The target was a carrier domain-containing protein from Rhodobacterales, possibly a single domain of it. Its site was mostly helical, with exposed hydrophobic side chains among acidic and small polar ones.

Target sequence: MKSVRSVVIDALDSTIGIRSNPVFFDALTEGRDIELVALEVDSLTRFETLMQIEEALDIEIDDDEMMAQETLDGLIRYVEALAGRTAEVDA

Starting nanobody: QVQLQESGGGLVQPGGSLRLSCAASGSLSSFRAMGWYRQAPGKQRELVAAILSNGRTYYADSVKGRFTISRDNAKNTVYLQMNSLKPEDTAVYYCTARSRADFSDYWGQGTQVTVSS

Backbone model:
């Protein structure tokens, strides 16, 4: 139902208010990429965000692999690959 | 204004145990997450353990199986049970809480844990 992009952005909105942050508003509206370091999230906020994504998509995300992603689009593609692997099994 | 007060730190021998407490000035239901960070001299602060409002927990690899985070909503307190302590666990331990109402971070002033023979 929801896209992976929507799930990831919803999780970030829940933990850091990314949709209402004027620094990121234009990039999100235009679909431009965002460097994850620019979000300035700490380890606890990252854990919260990861857990929301896992619950929404019923997947398991390796924290180290999530940390390895440098951009929002990179993270979304990584999560799509995990979710698609599950969807291929069910198809 | 939320205040967090840590207690339970001290000097302990290797292999010993301590229980840290973090008392909040208000209801724990106002937080989406609480946790413990630690910072040793000359090192960056690191997340040790966390508990989310739904009860999910996180532990750093270095403490898994030895530390347990828990909460008591009636006492507005979060605990860190620290067993099998090692000299490498020596640090100032800080409690933190993340508000549901805004994106404010609350921090305690820290409690020293020293593991030394």
């Amino acid at each position: 139902m929801k896209s992976v992009r929507s799930v990831v952005i919803d999780a970030l909105d829940s933990t850091i208010g990314i949709r209402s942050n004027p620094v990121f508003f234009d990039a999100l509206t235009e679909g431009r990429d965002i460097e994850l370091v620019a979000l300035e999230v700490d380890s606890l906020t990252r854990f919260e965000t990861l857990m929301q994504i896992e619950e929404a998509l019923d997947i398991e995300i390796d924290d180290d692999e999530m940390m390895a992603q440098e951009t929002l689009d990179g993270l979304i593609r990584y999560v799509e690959a995990l979710a698609g692997r599950t969807a291929e099994v069910d198809a | 204004q939320v205040q967090l007060q840590e207690s339970g730190g001290g000097l302990v021998q290797p292999g010993g145990s301590l229980r840290l407490s973090c008392a909040a000035s208000g209801s724990l239901s106002s937080f989406r997450a609480m946790g413990w960070y630690r910072q040793a001299p000359g090192k960056q602060r690191e997340l040790v353990a966390a508990i989310l409002s739904n009860g999910r927990t996180y532990y750093a690899d270095s403490v898994k199986g030895r530390f347990t985070i828990s909460r008591d909503n009636a006492k507005n307190t979060v605990y860190l049970q620290m067993n099998s302590l090692k000299p490498e666990d020596t640090a100032v331990y800080y409690c933190t809480a993340r508000s549901r109402a805004d994106f404010s971070d609350y921090w305690g002033q820290g409690t020293q844990v020293t593991v030394s023979s």

All structures and binding outcomes here were predicted, and none was checked by experiment. Numbering is sequential along each chain. Every change was made to the binder and judged against the incumbent, the best design so far.

D105S removed a CDR3 carboxylate that sat near the like charge of target D42. Our calculations indicated that it disfavored complex formation. The serine made no stable contact, the pose shifted, and binder R56 lost its contacts with target M51 and E55. That shift may have cost more than the relief of repulsion returned.

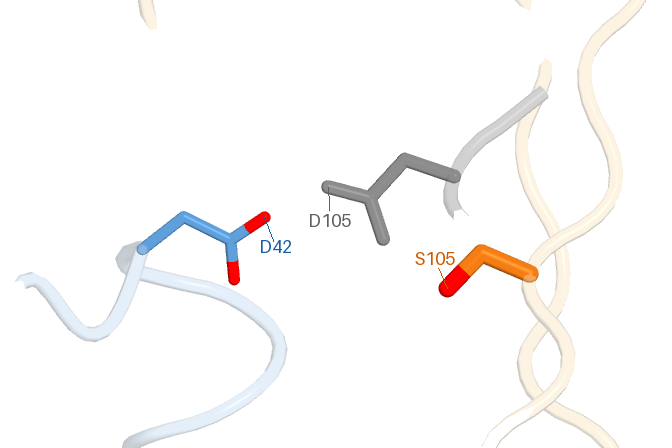
D105S beside target D42, with the old side chain gray, the new one orange and target residues blue. Only one of the repeated predictions is pictured each time, with dashes for its possible hydrogen bonds; a bond that most other predictions lack is treated as absent in the text.

F103Y added a hydroxyl to a CDR3 ring that lay against target T15, I16 and G17. Predicted affinity was flat, and the starting design stayed. The tyrosine kept that packing and hydrogen-bonded to the target D13 backbone, a gain perhaps offset by the lost salt bridge between binder R56 and target E55.

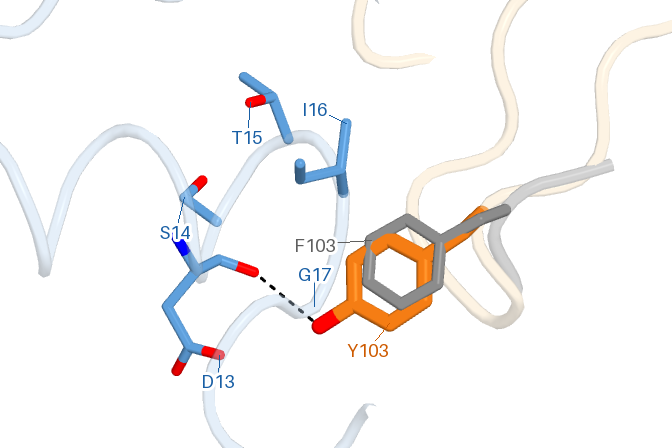
F103Y with target residues D13 through G17.

R32L+S104R changed two loops. In CDR1, R32 had hydrogen-bonded to the target T15 backbone and both packed and salt-bridged with E48, while S104 in CDR3 had no lasting contact. The pair improved predicted binding and became the incumbent. L32 rested on target T15 and E48, and R104 stayed uninvolved. Binder S53 gained hydrogen bonds to target E48, although binder R56 and R98 each lost a salt bridge. Leucine may have left E48 better placed to meet S53, but neither change was tested alone.

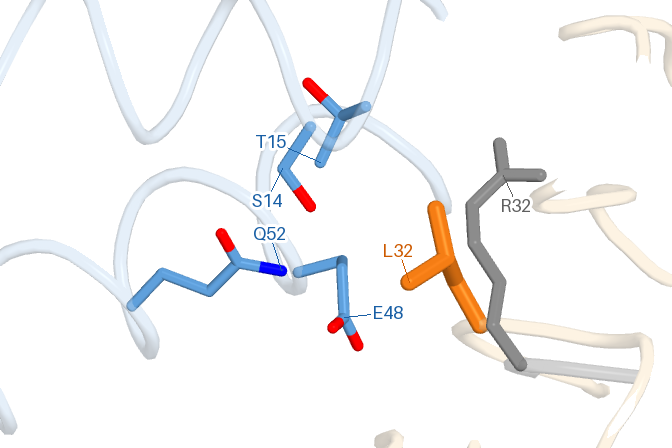
R32L with target S14, T15, E48 and Q52.

L32I+R98L altered that leucine on target T15 and E48, along with a CDR3 arginine then hydrogen-bonded to the T15 backbone. This design was predicted to bind far more weakly than the incumbent. No reliable pose emerged, so contacts could not show which change was responsible.

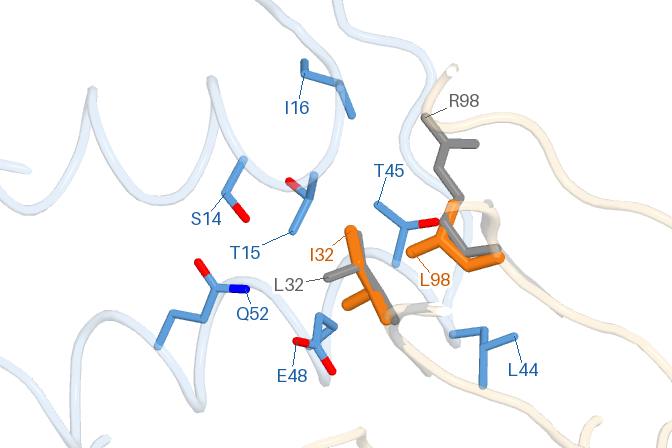
L32I+R98L laid onto the earlier pose, near target T15, L44, T45 and E48.

F103K put a flexible cation in place of the ring covering target T15, I16 and G17. The computed call was better, and the change was kept. The lysine hydrogen-bonded to the target S14 backbone and lay along S14 and I16. Its amine probably suited the exposed backbone carbonyls, while its hydrocarbon stem preserved some packing.

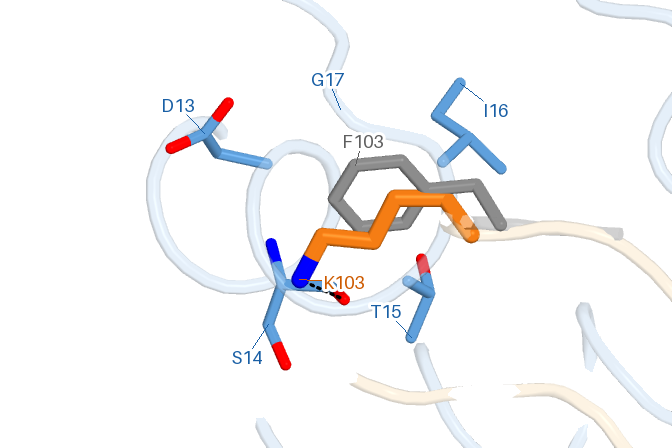
F103K with target residues D13 through G17.

R98L, now alone, replaced the arginine that bonded to the target T15 backbone and leaned on T45. The calculations indicated that it favored complex formation, and it joined the incumbent. L98 fitted against target T15, T45 and E48, while binder Y37 and K103 gained hydrogen bonds to the backbones of target S43 and D13, respectively. A compact nonpolar side chain apparently suited the threonine methyl groups. This cast suspicion on L32I in the earlier pair, though position 103 had also changed since.

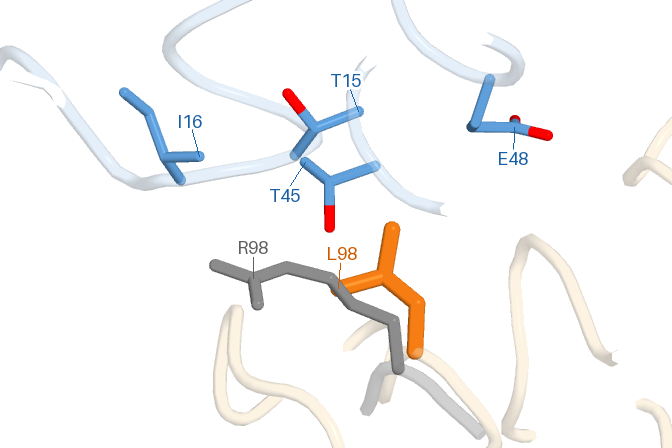
R98L with target T15, I16, T45 and E48.

N54K lengthened a CDR2 residue that touched target M51 and hydrogen-bonded to E55. Predicted affinity went down. The lysine only grazed M51 and formed no salt bridge with E55, suggesting that a well-placed short amide mattered more here than a complementary charge.

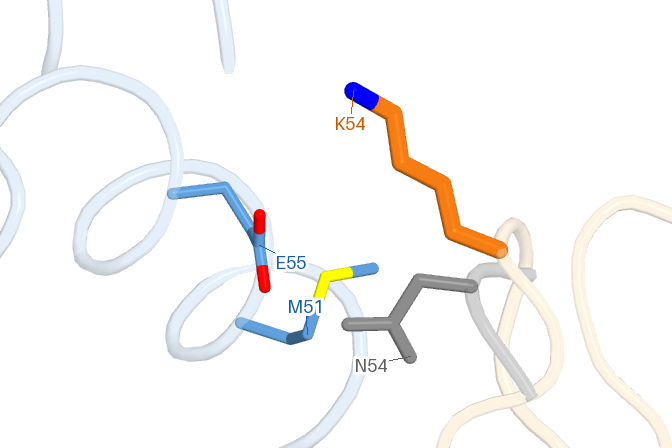
N54K with target M51 and E55.

R56W replaced the CDR2 arginine that lay across target M51 and paired with E54 and E55. Its effect on modelled binding was a large reduction. The complex could not be placed with confidence. Tryptophan cannot form those salt bridges, and its bulk may also have been hard to accommodate.

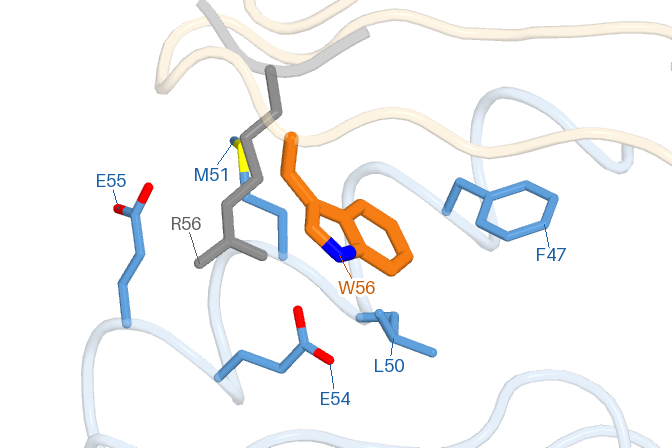
R56W with target F47, L50, M51, E54 and E55.

L32T+L52I exchanged two leucines, one on target T15 and E48 and the other, in CDR2, on F47 and M51. On evaluation, the design was expected to bind far more weakly than the incumbent. It had no trustworthy pose. Both new side chains branch close to the backbone and might have fitted poorly, but their effects were not separable.

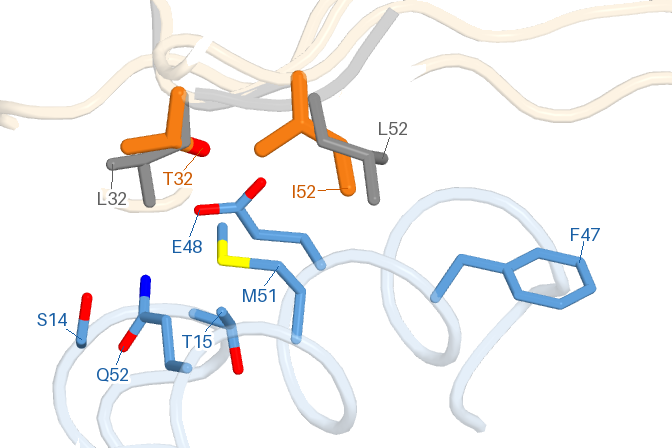
L32T+L52I laid onto the earlier pose, near target T15, F47, E48 and M51.

L52V shortened the leucine against target F47 and M51 with no accompanying change. The prediction came out far worse. No dependable binding mode was found. Valine remains hydrophobic, so the patch probably needed the reach and shape of leucine as well.

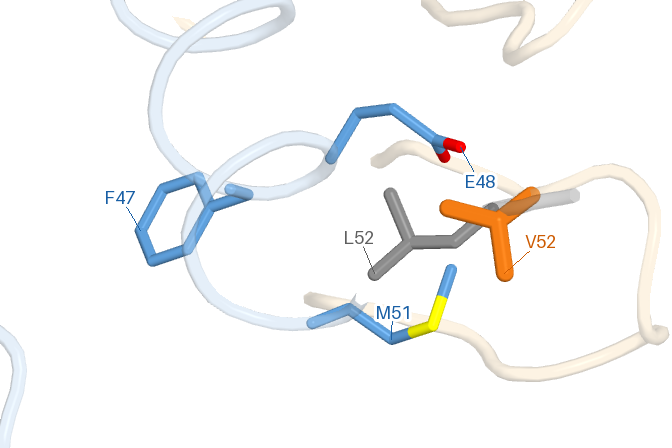
L52V laid onto the earlier pose, near target F47, E48 and M51.

K103R swapped the lysine that bonded to the target D13 and S14 backbones and touched I16 and G17. Our calculations found it about neutral toward complex formation, so lysine stayed. Arginine salt-bridged to target D13, hydrogen-bonded to S20 and covered T15 through G17, apparently trading one set of polar contacts for another of similar worth.

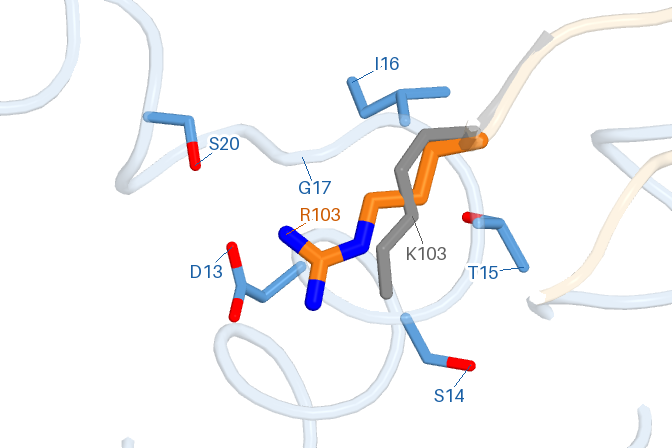
K103R with target D13 through G17 and S20.

D105E extended the acid near target D42 by one methylene. Predicted affinity was essentially unchanged, and the change was not kept. Glutamate reached target L44, and binder Y37 gained a hydrogen bond to D42, but the like charges remained close and may have limited any benefit.

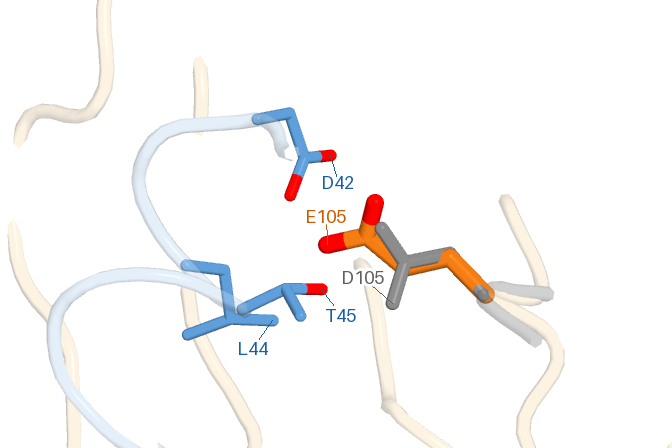
D105E with target D42, L44 and T45.

L32N put a polar amide of similar size where leucine met target T15 and E48. It sharply reduced predicted binding. Asparagine still touched E48 but left T15, and E48 lost both its hydrogen bonds with binder S53 and its packing with binder A33. Leucine therefore seemed to support neighboring contacts as well as its own.

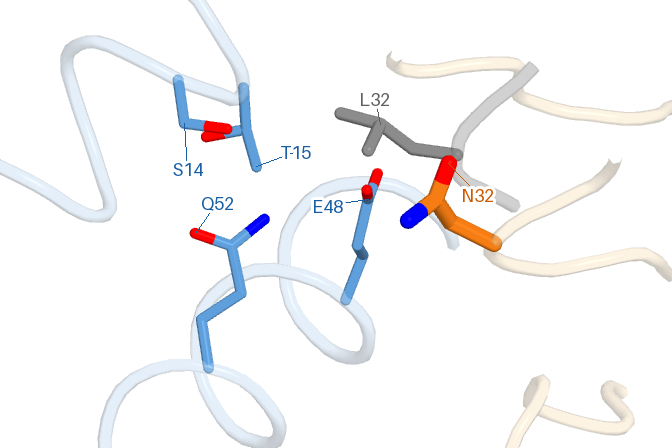
L32N with target S14, T15, E48 and Q52.

T96A+L98I changed a CDR3 threonine that only brushed target L44 and the leucine seated on T15, T45 and E48. This binder was predicted to bind more weakly than the incumbent. A96 remained marginal, I98 contacted target L44 and T45, and binder K103 lost its bond to the target D13 backbone. Withdrawal from T15 and E48 was a plausible cause, though T96A could have contributed.

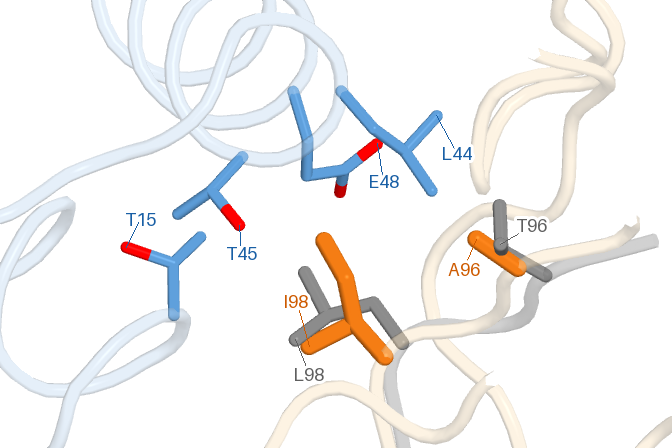
T96A+L98I with target T15, L44, T45 and E48.

R100Y replaced a CDR3 arginine that scarcely reached target S14. The computed call was no real difference, and arginine stayed. Tyrosine settled against S14, but that contact was probably too peripheral to matter.

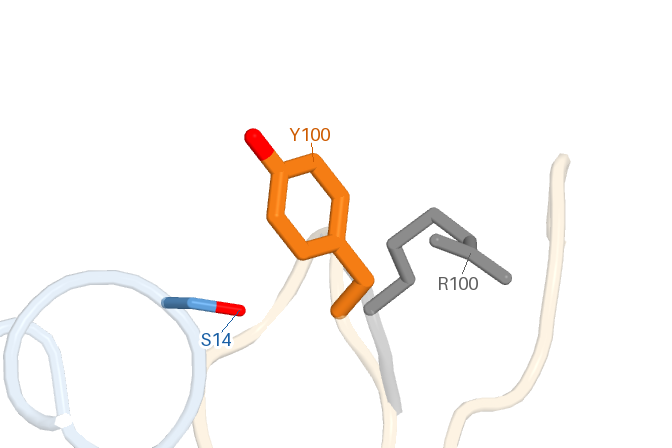
R100Y with target S14.

L52W+N54Y introduced aromatics where leucine had met target F47 and M51 and asparagine had engaged M51 and E55. The calculations indicated that the pair strongly disfavored complex formation. They gave no credible pose. Crowding against the target helix was a reasonable guess, but could not be assigned to either ring.

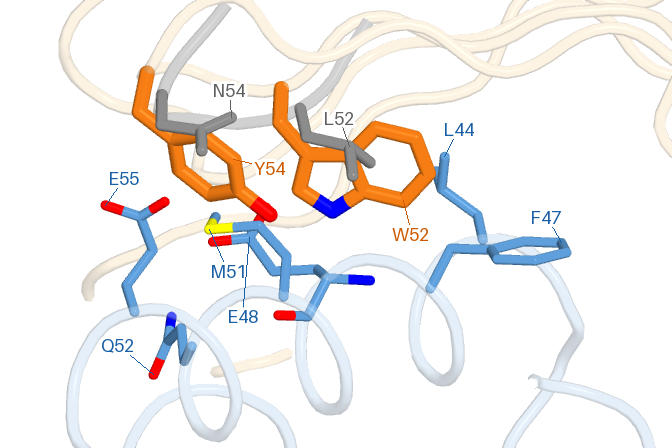
L52W+N54Y laid onto the earlier pose, near target F47, E48, M51 and E55.

L52P+N54L changed the same two residues facing target F47, M51 and E55. Predicted affinity fell steeply. Proline still touched F47 and M51, while L54 lay against E55 without a hydrogen bond. Binder L47 also lost target F47, and binder K103 lost its bond to target D13. The missing polar bonds, proline's constraint on CDR2, or both may have been responsible.

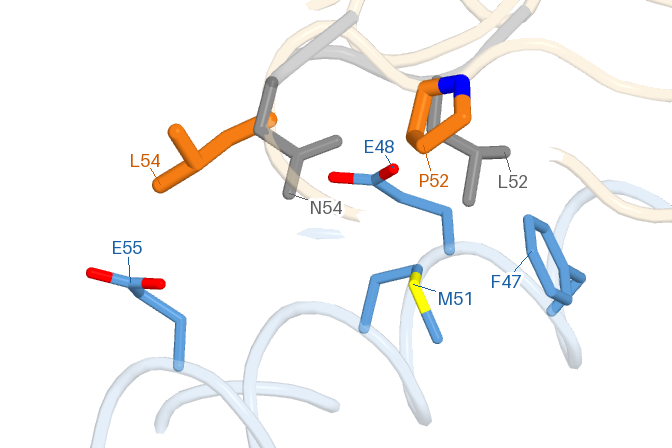
L52P+N54L with target F47, E48, M51 and E55.

L98Y enlarged the side chain nestled among target T15, T45 and E48. Relative to the incumbent, it greatly reduced modelled binding. No convincing pose was obtained. The rigid ring probably did not fit a space that had accepted leucine and, less favorably, flexible arginine.

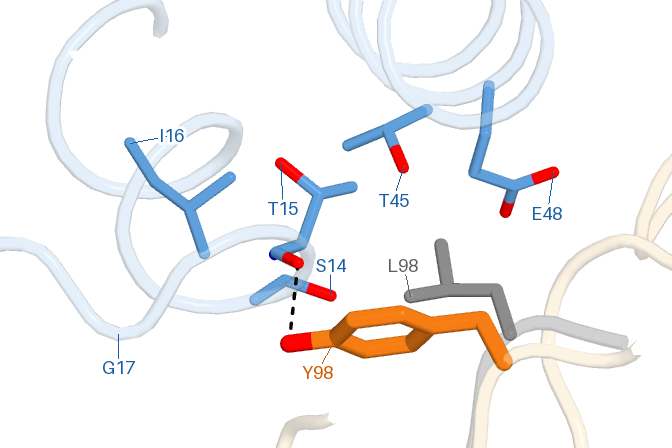
L98Y with target S14 through G17, T45 and E48.

The best design overall was R32L+R98L+F103K+S104R. It ranked far above the starting nanobody in the predictions, and its interface was modelled with confidence.

Final sequence: QVQLQESGGGLVQPGGSLRLSCAASGSLSSFLAMGWYRQAPGKQRELVAAILSNGRTYYADSVKGRFTISRDNAKNTVYLQMNSLKPEDTAVYYCTALSRADKRDYWGQGTQVTVSS

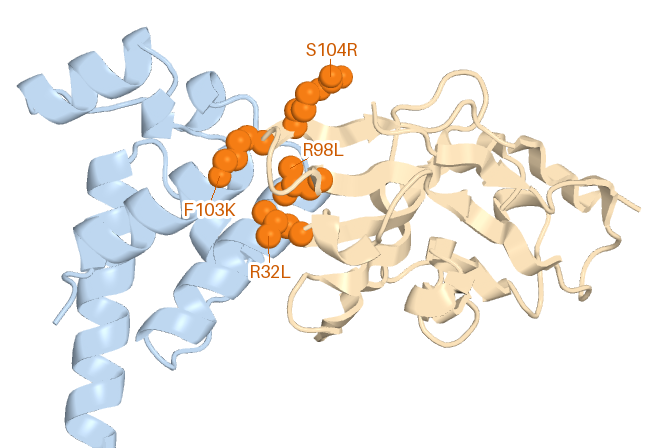
The final complex, with the target pale blue, the binder pale orange and side chains that differ from the start as orange spheres.

The predictions favored leucine at binder positions 32, 52 and 98, with L32 and L98 against target T15 and E48, and L52 on F47 and M51. Around them they favored well-placed polar groups: S53 bonding to target E48, N54 to E55, and R56 pairing with E54 and E55. Position 103 did best with lysine or arginine beside target D13 through G17. Binder A33, Y37, L47 and Y58 completed the interface around target S43, L44 and F47, but like S53 they were never varied. Position 100 tolerated tyrosine, and position 105 accepted either acid.

The predictions argued against valine at 52, asparagine at 32 and large aromatics at 56 or 98, and every design that put a beta-branched residue in place of one of the three leucines fared worse. Charge alone was a poor guide on this acidic surface: adding lysine at 54 and removing the acid at 105 both weakened predicted binding, whereas giving up arginine for leucine at 98 strengthened it.